# A nanobody against a MerR family regulator

A leucine at the end of a helix is the most distinctive residue of this site: the starting nanobody surrounds it with side chains from both its loops and its framework. The target is a MerR family transcriptional regulator from Adhaeribacter, or possibly one domain of it. Every structure and binding outcome here is computed, and none has been measured.

Target sequence: MNYIAIEEFCTYHGVQVELIREFADFGLVRLQQQEQQVYLPAEEIEKAERMLRLHTELGINKEGLEIILNMRDQMLSINSELETIRYRLRQLEQEQDLRLFGTGNQVNDLESEV

Starting nanobody: QVQLVESGGGLVQAGGSLRLSCAASGLQGSISYAGWFRQAPGKEREFVAAILNGVSARYADSVKGRFTISRDNSKNTQYLQMNSLKPEDTAVYYCAALGFDEDSEEGFDVYWGQGTQVTVSS

Residues are numbered sequentially along each chain, without an antibody numbering scheme. The leucine is target L58, and binder Y33, F37, L98, V110 and W112 pack against it. Beyond a short loop, the target's next helix presents I67, I68, M71 and M75. Nearby lie three target arginines, R50, R53 and R72.

All swaps are in the binder. Each mutant is made from, and compared with, the incumbent, meaning the best design so far.

## CDR3 and the target's helices

F100L, in CDR3, is expected to be a stronger binder than the starting design. The phenylalanine packs on target M75, whereas the leucine reaches both M71 and M75. A smaller, branched side chain may settle more easily between the flexible methionines. Binder E102 also gains contact with M75, and binder F108 moves from target I68 toward R50. This mutant becomes the incumbent.

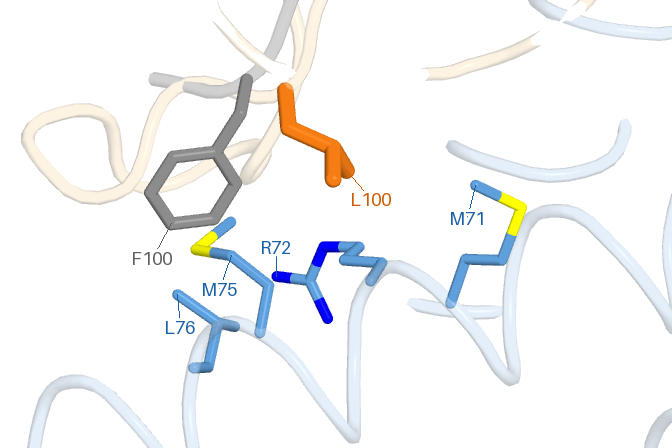
F100L beside target M71, R72, M75 and L76, with the old side chain in gray, the new one in orange and target residues in blue. Throughout, dashed lines are the polar contacts of just the one model drawn; only those that persist from model to model count as bonds in the text.

With E106Y, also in CDR3, predicted affinity is lower. The glutamate forms salt bridges with target R50 and R53, and its backbone hydrogen-bonds to target R72. The tyrosine only grazes target K47, R50 and R72, and the pose shifts. A neutral ring cannot replace the charge pairing, which probably accounts for the loss.

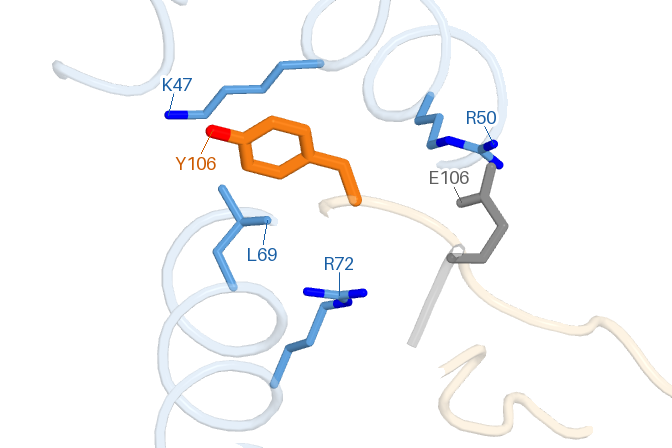
E106Y near target K47, R50, L69 and R72, with the old binder laid onto the new pose.

## The three loops around the methionines

The CDR2 swap G54L scores below the incumbent. The glycine brushes target I67, but the leucine finds no lasting contact, and neighboring binder V55 loses its packing on target E63. The added hydrophobic bulk buries nothing and may disturb a turn that suits glycine.

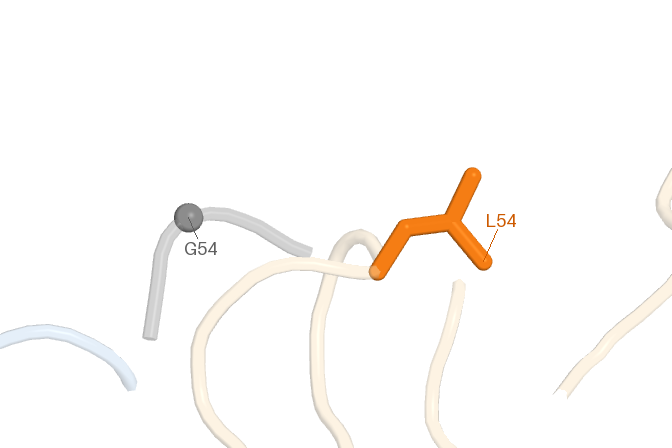
G54L, with the old binder laid onto the new pose and no target residue close enough to draw.

Y33K+L100G changes CDR1 and CDR3 together and is expected to be a weaker binder. Binder Y33 normally packs on target L58 and I60 and hydrogen-bonds to the L58 backbone. In the mutant's different pose, the lysine lies against target M75 instead, while the glycine keeps only a trace of L100's methionine packing. Both swaps remove hydrophobic surface from the interface, so the blame cannot be divided.

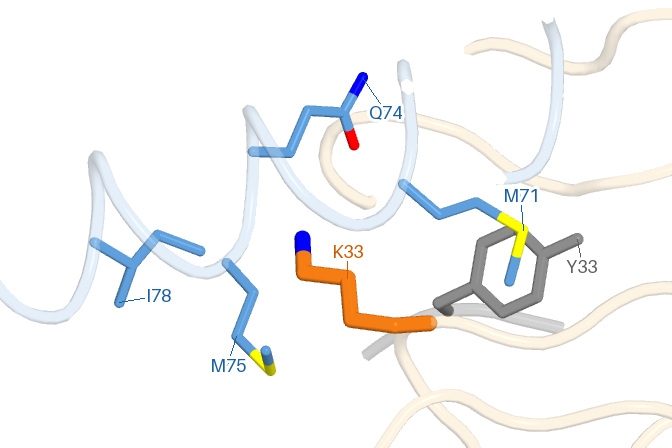
Y33K near target M71, Q74, M75 and I78, with the old binder laid onto the new pose.

Predicted affinity is far lower for G107A, in CDR3. The glycine makes only glancing contact with target R72 and M75, yet adding one methyl group leaves the complex without a reliable pose. The loop may need a backbone conformation that favors glycine, or there may be no room for a side chain. A residue with little contact can still matter greatly.

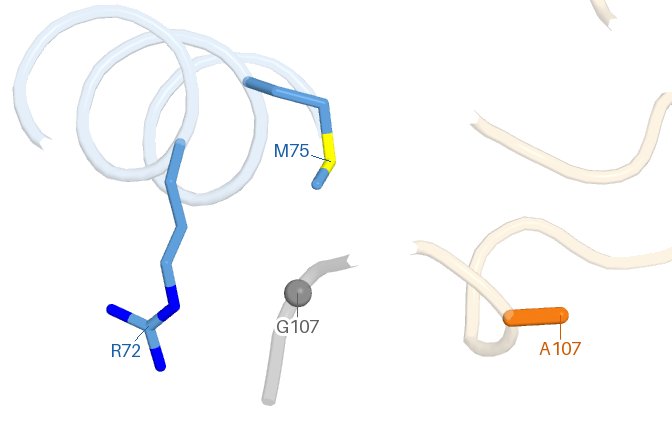
G107A beside target R72 and M75, with the mutant laid onto the earlier design's pose.

I31E, in CDR1, scores below the incumbent. The isoleucine packs on target I68 and M71, whereas the glutamate, in a different pose, scarcely reaches target M75. Burying a carboxylate against nonpolar side chains costs it its water, which plausibly explains the rearrangement.

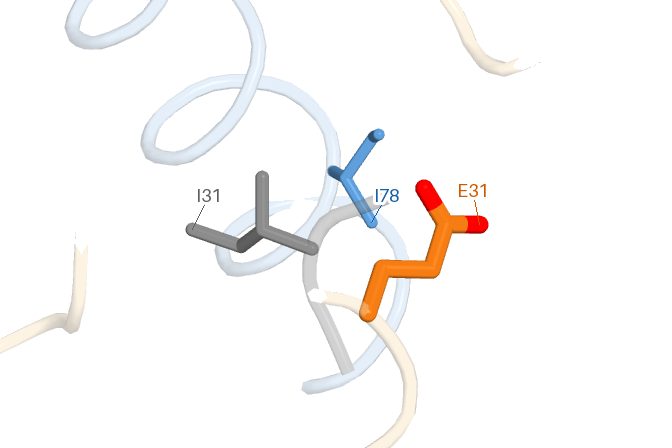
I31E near target I78, with the old binder laid onto the new pose.

The CDR3 pair D101V+F108L is expected to be a weaker binder. Position 101 only skims target M75, whether it holds aspartate or valine. Binder F108 spans target R50, L54 and R72, while the leucine keeps R72 and trades the others for I68. Binder L100 gains contact with R72, but binder E102 leaves M75. This mutant alone cannot show which swap is responsible.

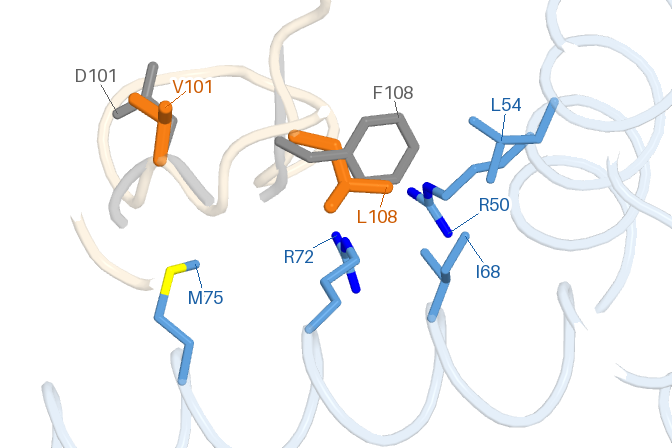
D101V+F108L with target R50, L54, I68, R72 and M75.

S32I, in CDR1, gives a higher predicted affinity. The serine has no consistent contact, but the isoleucine packs on target I68 and M71, taking over the M71 contact from binder I31. A nonpolar side chain here probably covers the hydrophobic helix face better. Elsewhere, binder L100 reaches target R72 and binder W112 packs on and hydrogen-bonds to target E57, while binder F37 and F47 lose contacts with target E57 and G59, respectively. The new incumbent carries S32I+F100L.

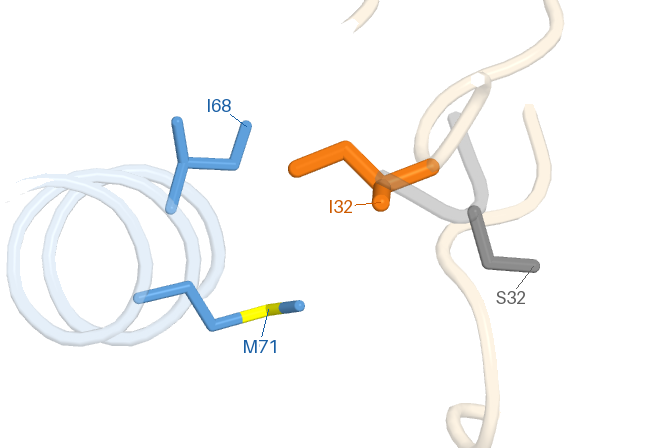
S32I beside target I68 and M71.

The CDR3 swap E102Q scores about level with the incumbent and is not kept. Glutamine packs on target M75 and N79 just as glutamate does, and binder E106 regains a salt bridge to target R50 without evident benefit. The negative charge at position 102 appears dispensable.

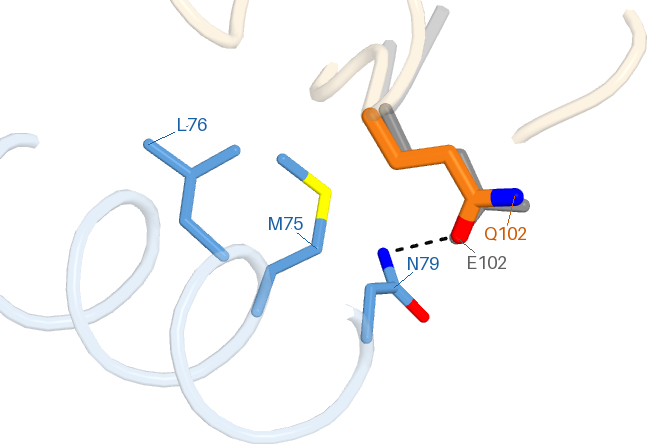
E102Q beside target M75, L76 and N79.

## The arginine patch and the rim

E106V is expected to be a far weaker binder. The valine keeps the backbone hydrogen bond to target R72 and packs on target E46 and R50, but the salt bridge to R53 is gone. Binder D109 pairs with R53 instead, while binder L100 loses target M71 and R72 and binder E102 loses M75. Both neutral replacements at position 106 fare worse, suggesting that the glutamate's charge helps hold CDR3 in place.

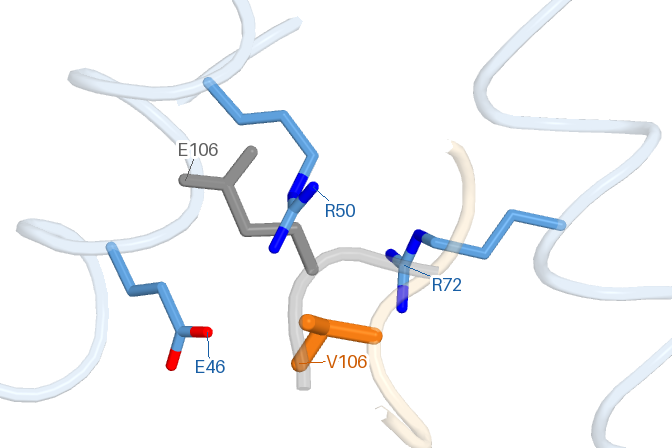
E106V near target E46, R50 and R72, with the old binder laid onto the new pose.

N53L+E102V, spanning CDR2 and CDR3, scores above the incumbent. Binder N53 has no persistent contact, whereas the leucine packs on target M71. The valine retains the glutamate's contacts with target M75 and N79. Binder Y33 also reaches target I68, and binder E106 pairs with target R50. Extra hydrophobic cover on M71 is an appealing explanation, but neither swap is tested alone. Both pass into the new incumbent.

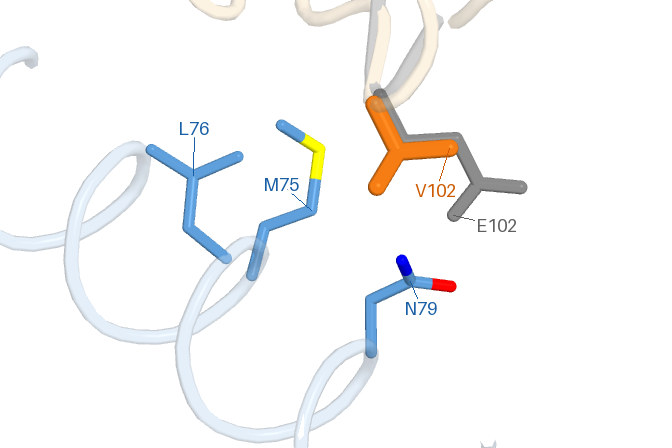
E102V beside target M75, L76 and N79.

Predicted affinity is essentially unchanged by G29S, in CDR1. Neither glycine nor serine makes sustained contact with the target, so this small polar addition seems to fall outside the interface. The incumbent stays.

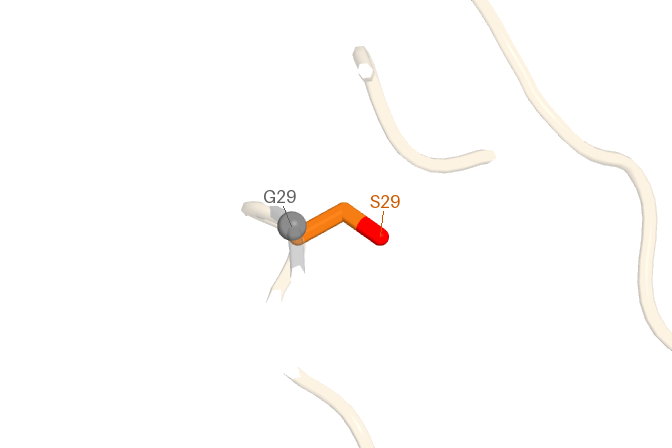
G29S, with no target residue close enough to draw.

E105R+G107F, both in CDR3, scores far below the incumbent. Position 105 only brushes target R72 with either charge. The phenylalanine packs on target R72 and L76, which the glycine merely grazes, but binder L100 loses R72 and binder V102 loses target N79. New packing evidently does not guarantee a better design. The earlier G107A result makes the loss of glycine the likely cause, although a positive charge near R72 could contribute.

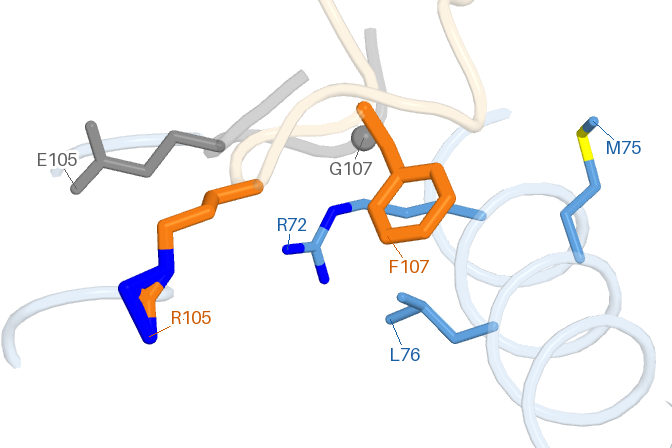
E105R+G107F with target R72, M75 and L76.

## The CDR3 flank and the CDR2 edge

The CDR3 pair V102A+F108L is expected to bind about as well as the incumbent and is set aside. Alanine still touches target M75 and N79, so position 102 seems not to need a large side chain. The leucine again keeps target R72 and exchanges R50 and L54 for I68. Binder L98 gains contact with I68, while binder I32 loses target M71.

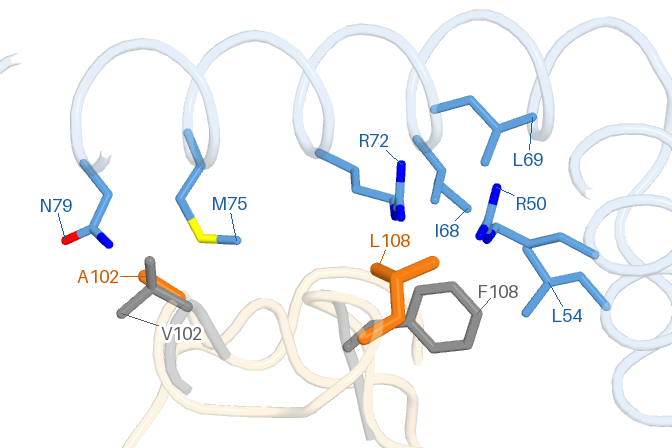
V102A+F108L with target R50, L54, I68, L69, R72, M75 and N79.

F108L alone also scores about level, and the incumbent stays. Of the phenylalanine's partners, target R50, L54 and R72, the leucine keeps only R72. Binder L98 again gains target I68 as binder I32 loses M71, and these shifts may offset one another. The aromatic ring appears optional here. That casts suspicion on D101V in the earlier pair, although that mutant was built on a different incumbent.

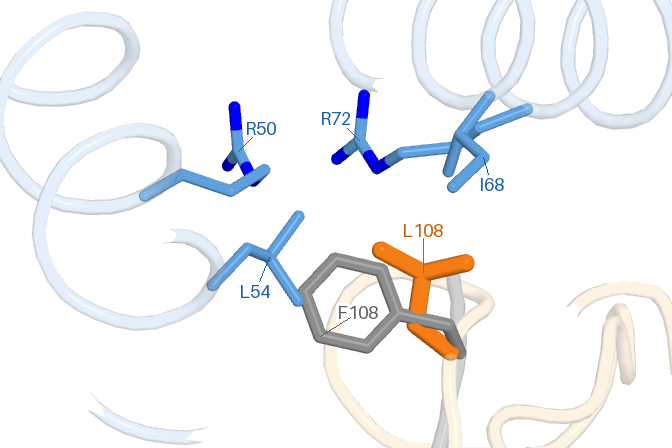
F108L with target R50, L54, I68 and R72.

R58N, in CDR2, makes little difference to predicted affinity and is not carried forward. The binder's arginine hydrogen-bonds to the backbone of target G59 and packs on N61, whereas the shorter asparagine only just reaches N61. The lost hydrogen bond may be worth little because water can replace it at the edge of the interface.

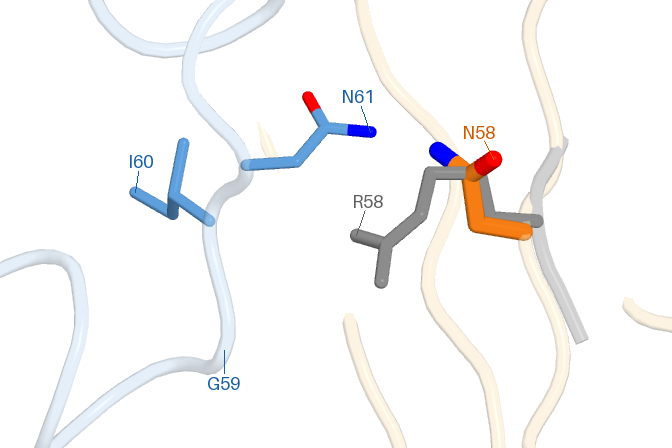
R58N beside target G59, I60 and N61.

L52I+G107K, in CDR2 and CDR3, has a far lower predicted affinity. Binder L52 packs on target I67 and I68, but the isoleucine lies on M71 instead, and the lysine has no stable contact. Binder I32 and L53 both lose M71, binder Y33 loses I68, and CDR1 moves toward target M75. Every mutant lacking G107 scores far below its incumbent, so the glycine is again the suspect, and the effect of L52I itself remains unknown.

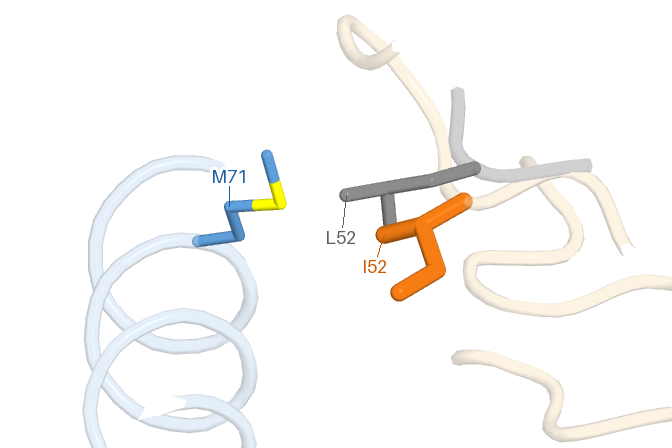
L52I near target M71, with the old binder laid onto the new pose.

## The whole interface

The best design is S32I+N53L+F100L+E102V. It has a confidently modelled interface and is expected to be a far stronger binder than the starting nanobody.

Final sequence: QVQLVESGGGLVQAGGSLRLSCAASGLQGSIIYAGWFRQAPGKEREFVAAILLGVSARYADSVKGRFTISRDNSKNTQYLQMNSLKPEDTAVYYCAALGLDVDSEEGFDVYWGQGTQVTVSS

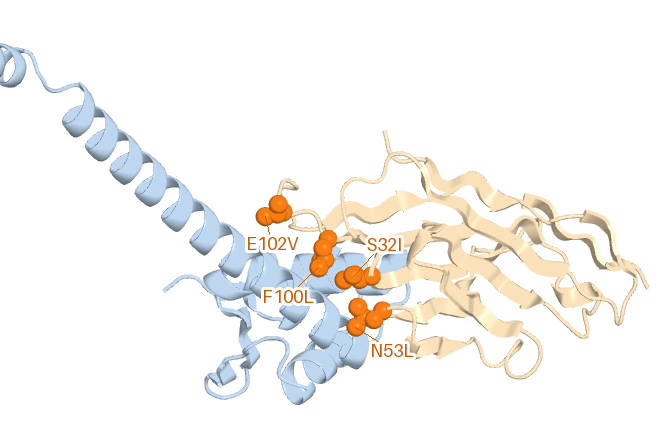
The final complex, with the target in pale blue, the binder in pale orange and the side chains that differ from the start as orange spheres.

## What this target wants

The predictions favor nonpolar, aliphatic cover along the target helix bearing I67, I68, M71 and M75. Binder I32 and L100 each improve the design as single swaps, L53 arrives in a successful pair, and L52 covers the two isoleucines. Target L58 remains enclosed by binder Y33, F37, L98, V110 and W112, though none of these is tested alone.

At the arginine patch, the predictions favor glutamate at binder position 106, pairing with target R50 and R53, and glycine beside it at 107. Other binder positions are more forgiving: 102 accepts glutamate, glutamine, valine or alanine, 108 takes phenylalanine or leucine in the final design, and 29 and 58 tolerate the small polar residues tried.

The swaps to avoid, on these predictions, are those that replace binder G107, neutralize E106, put bulk at G54, bring a charge to I31, or strip away the Y33 and L100 side chains together.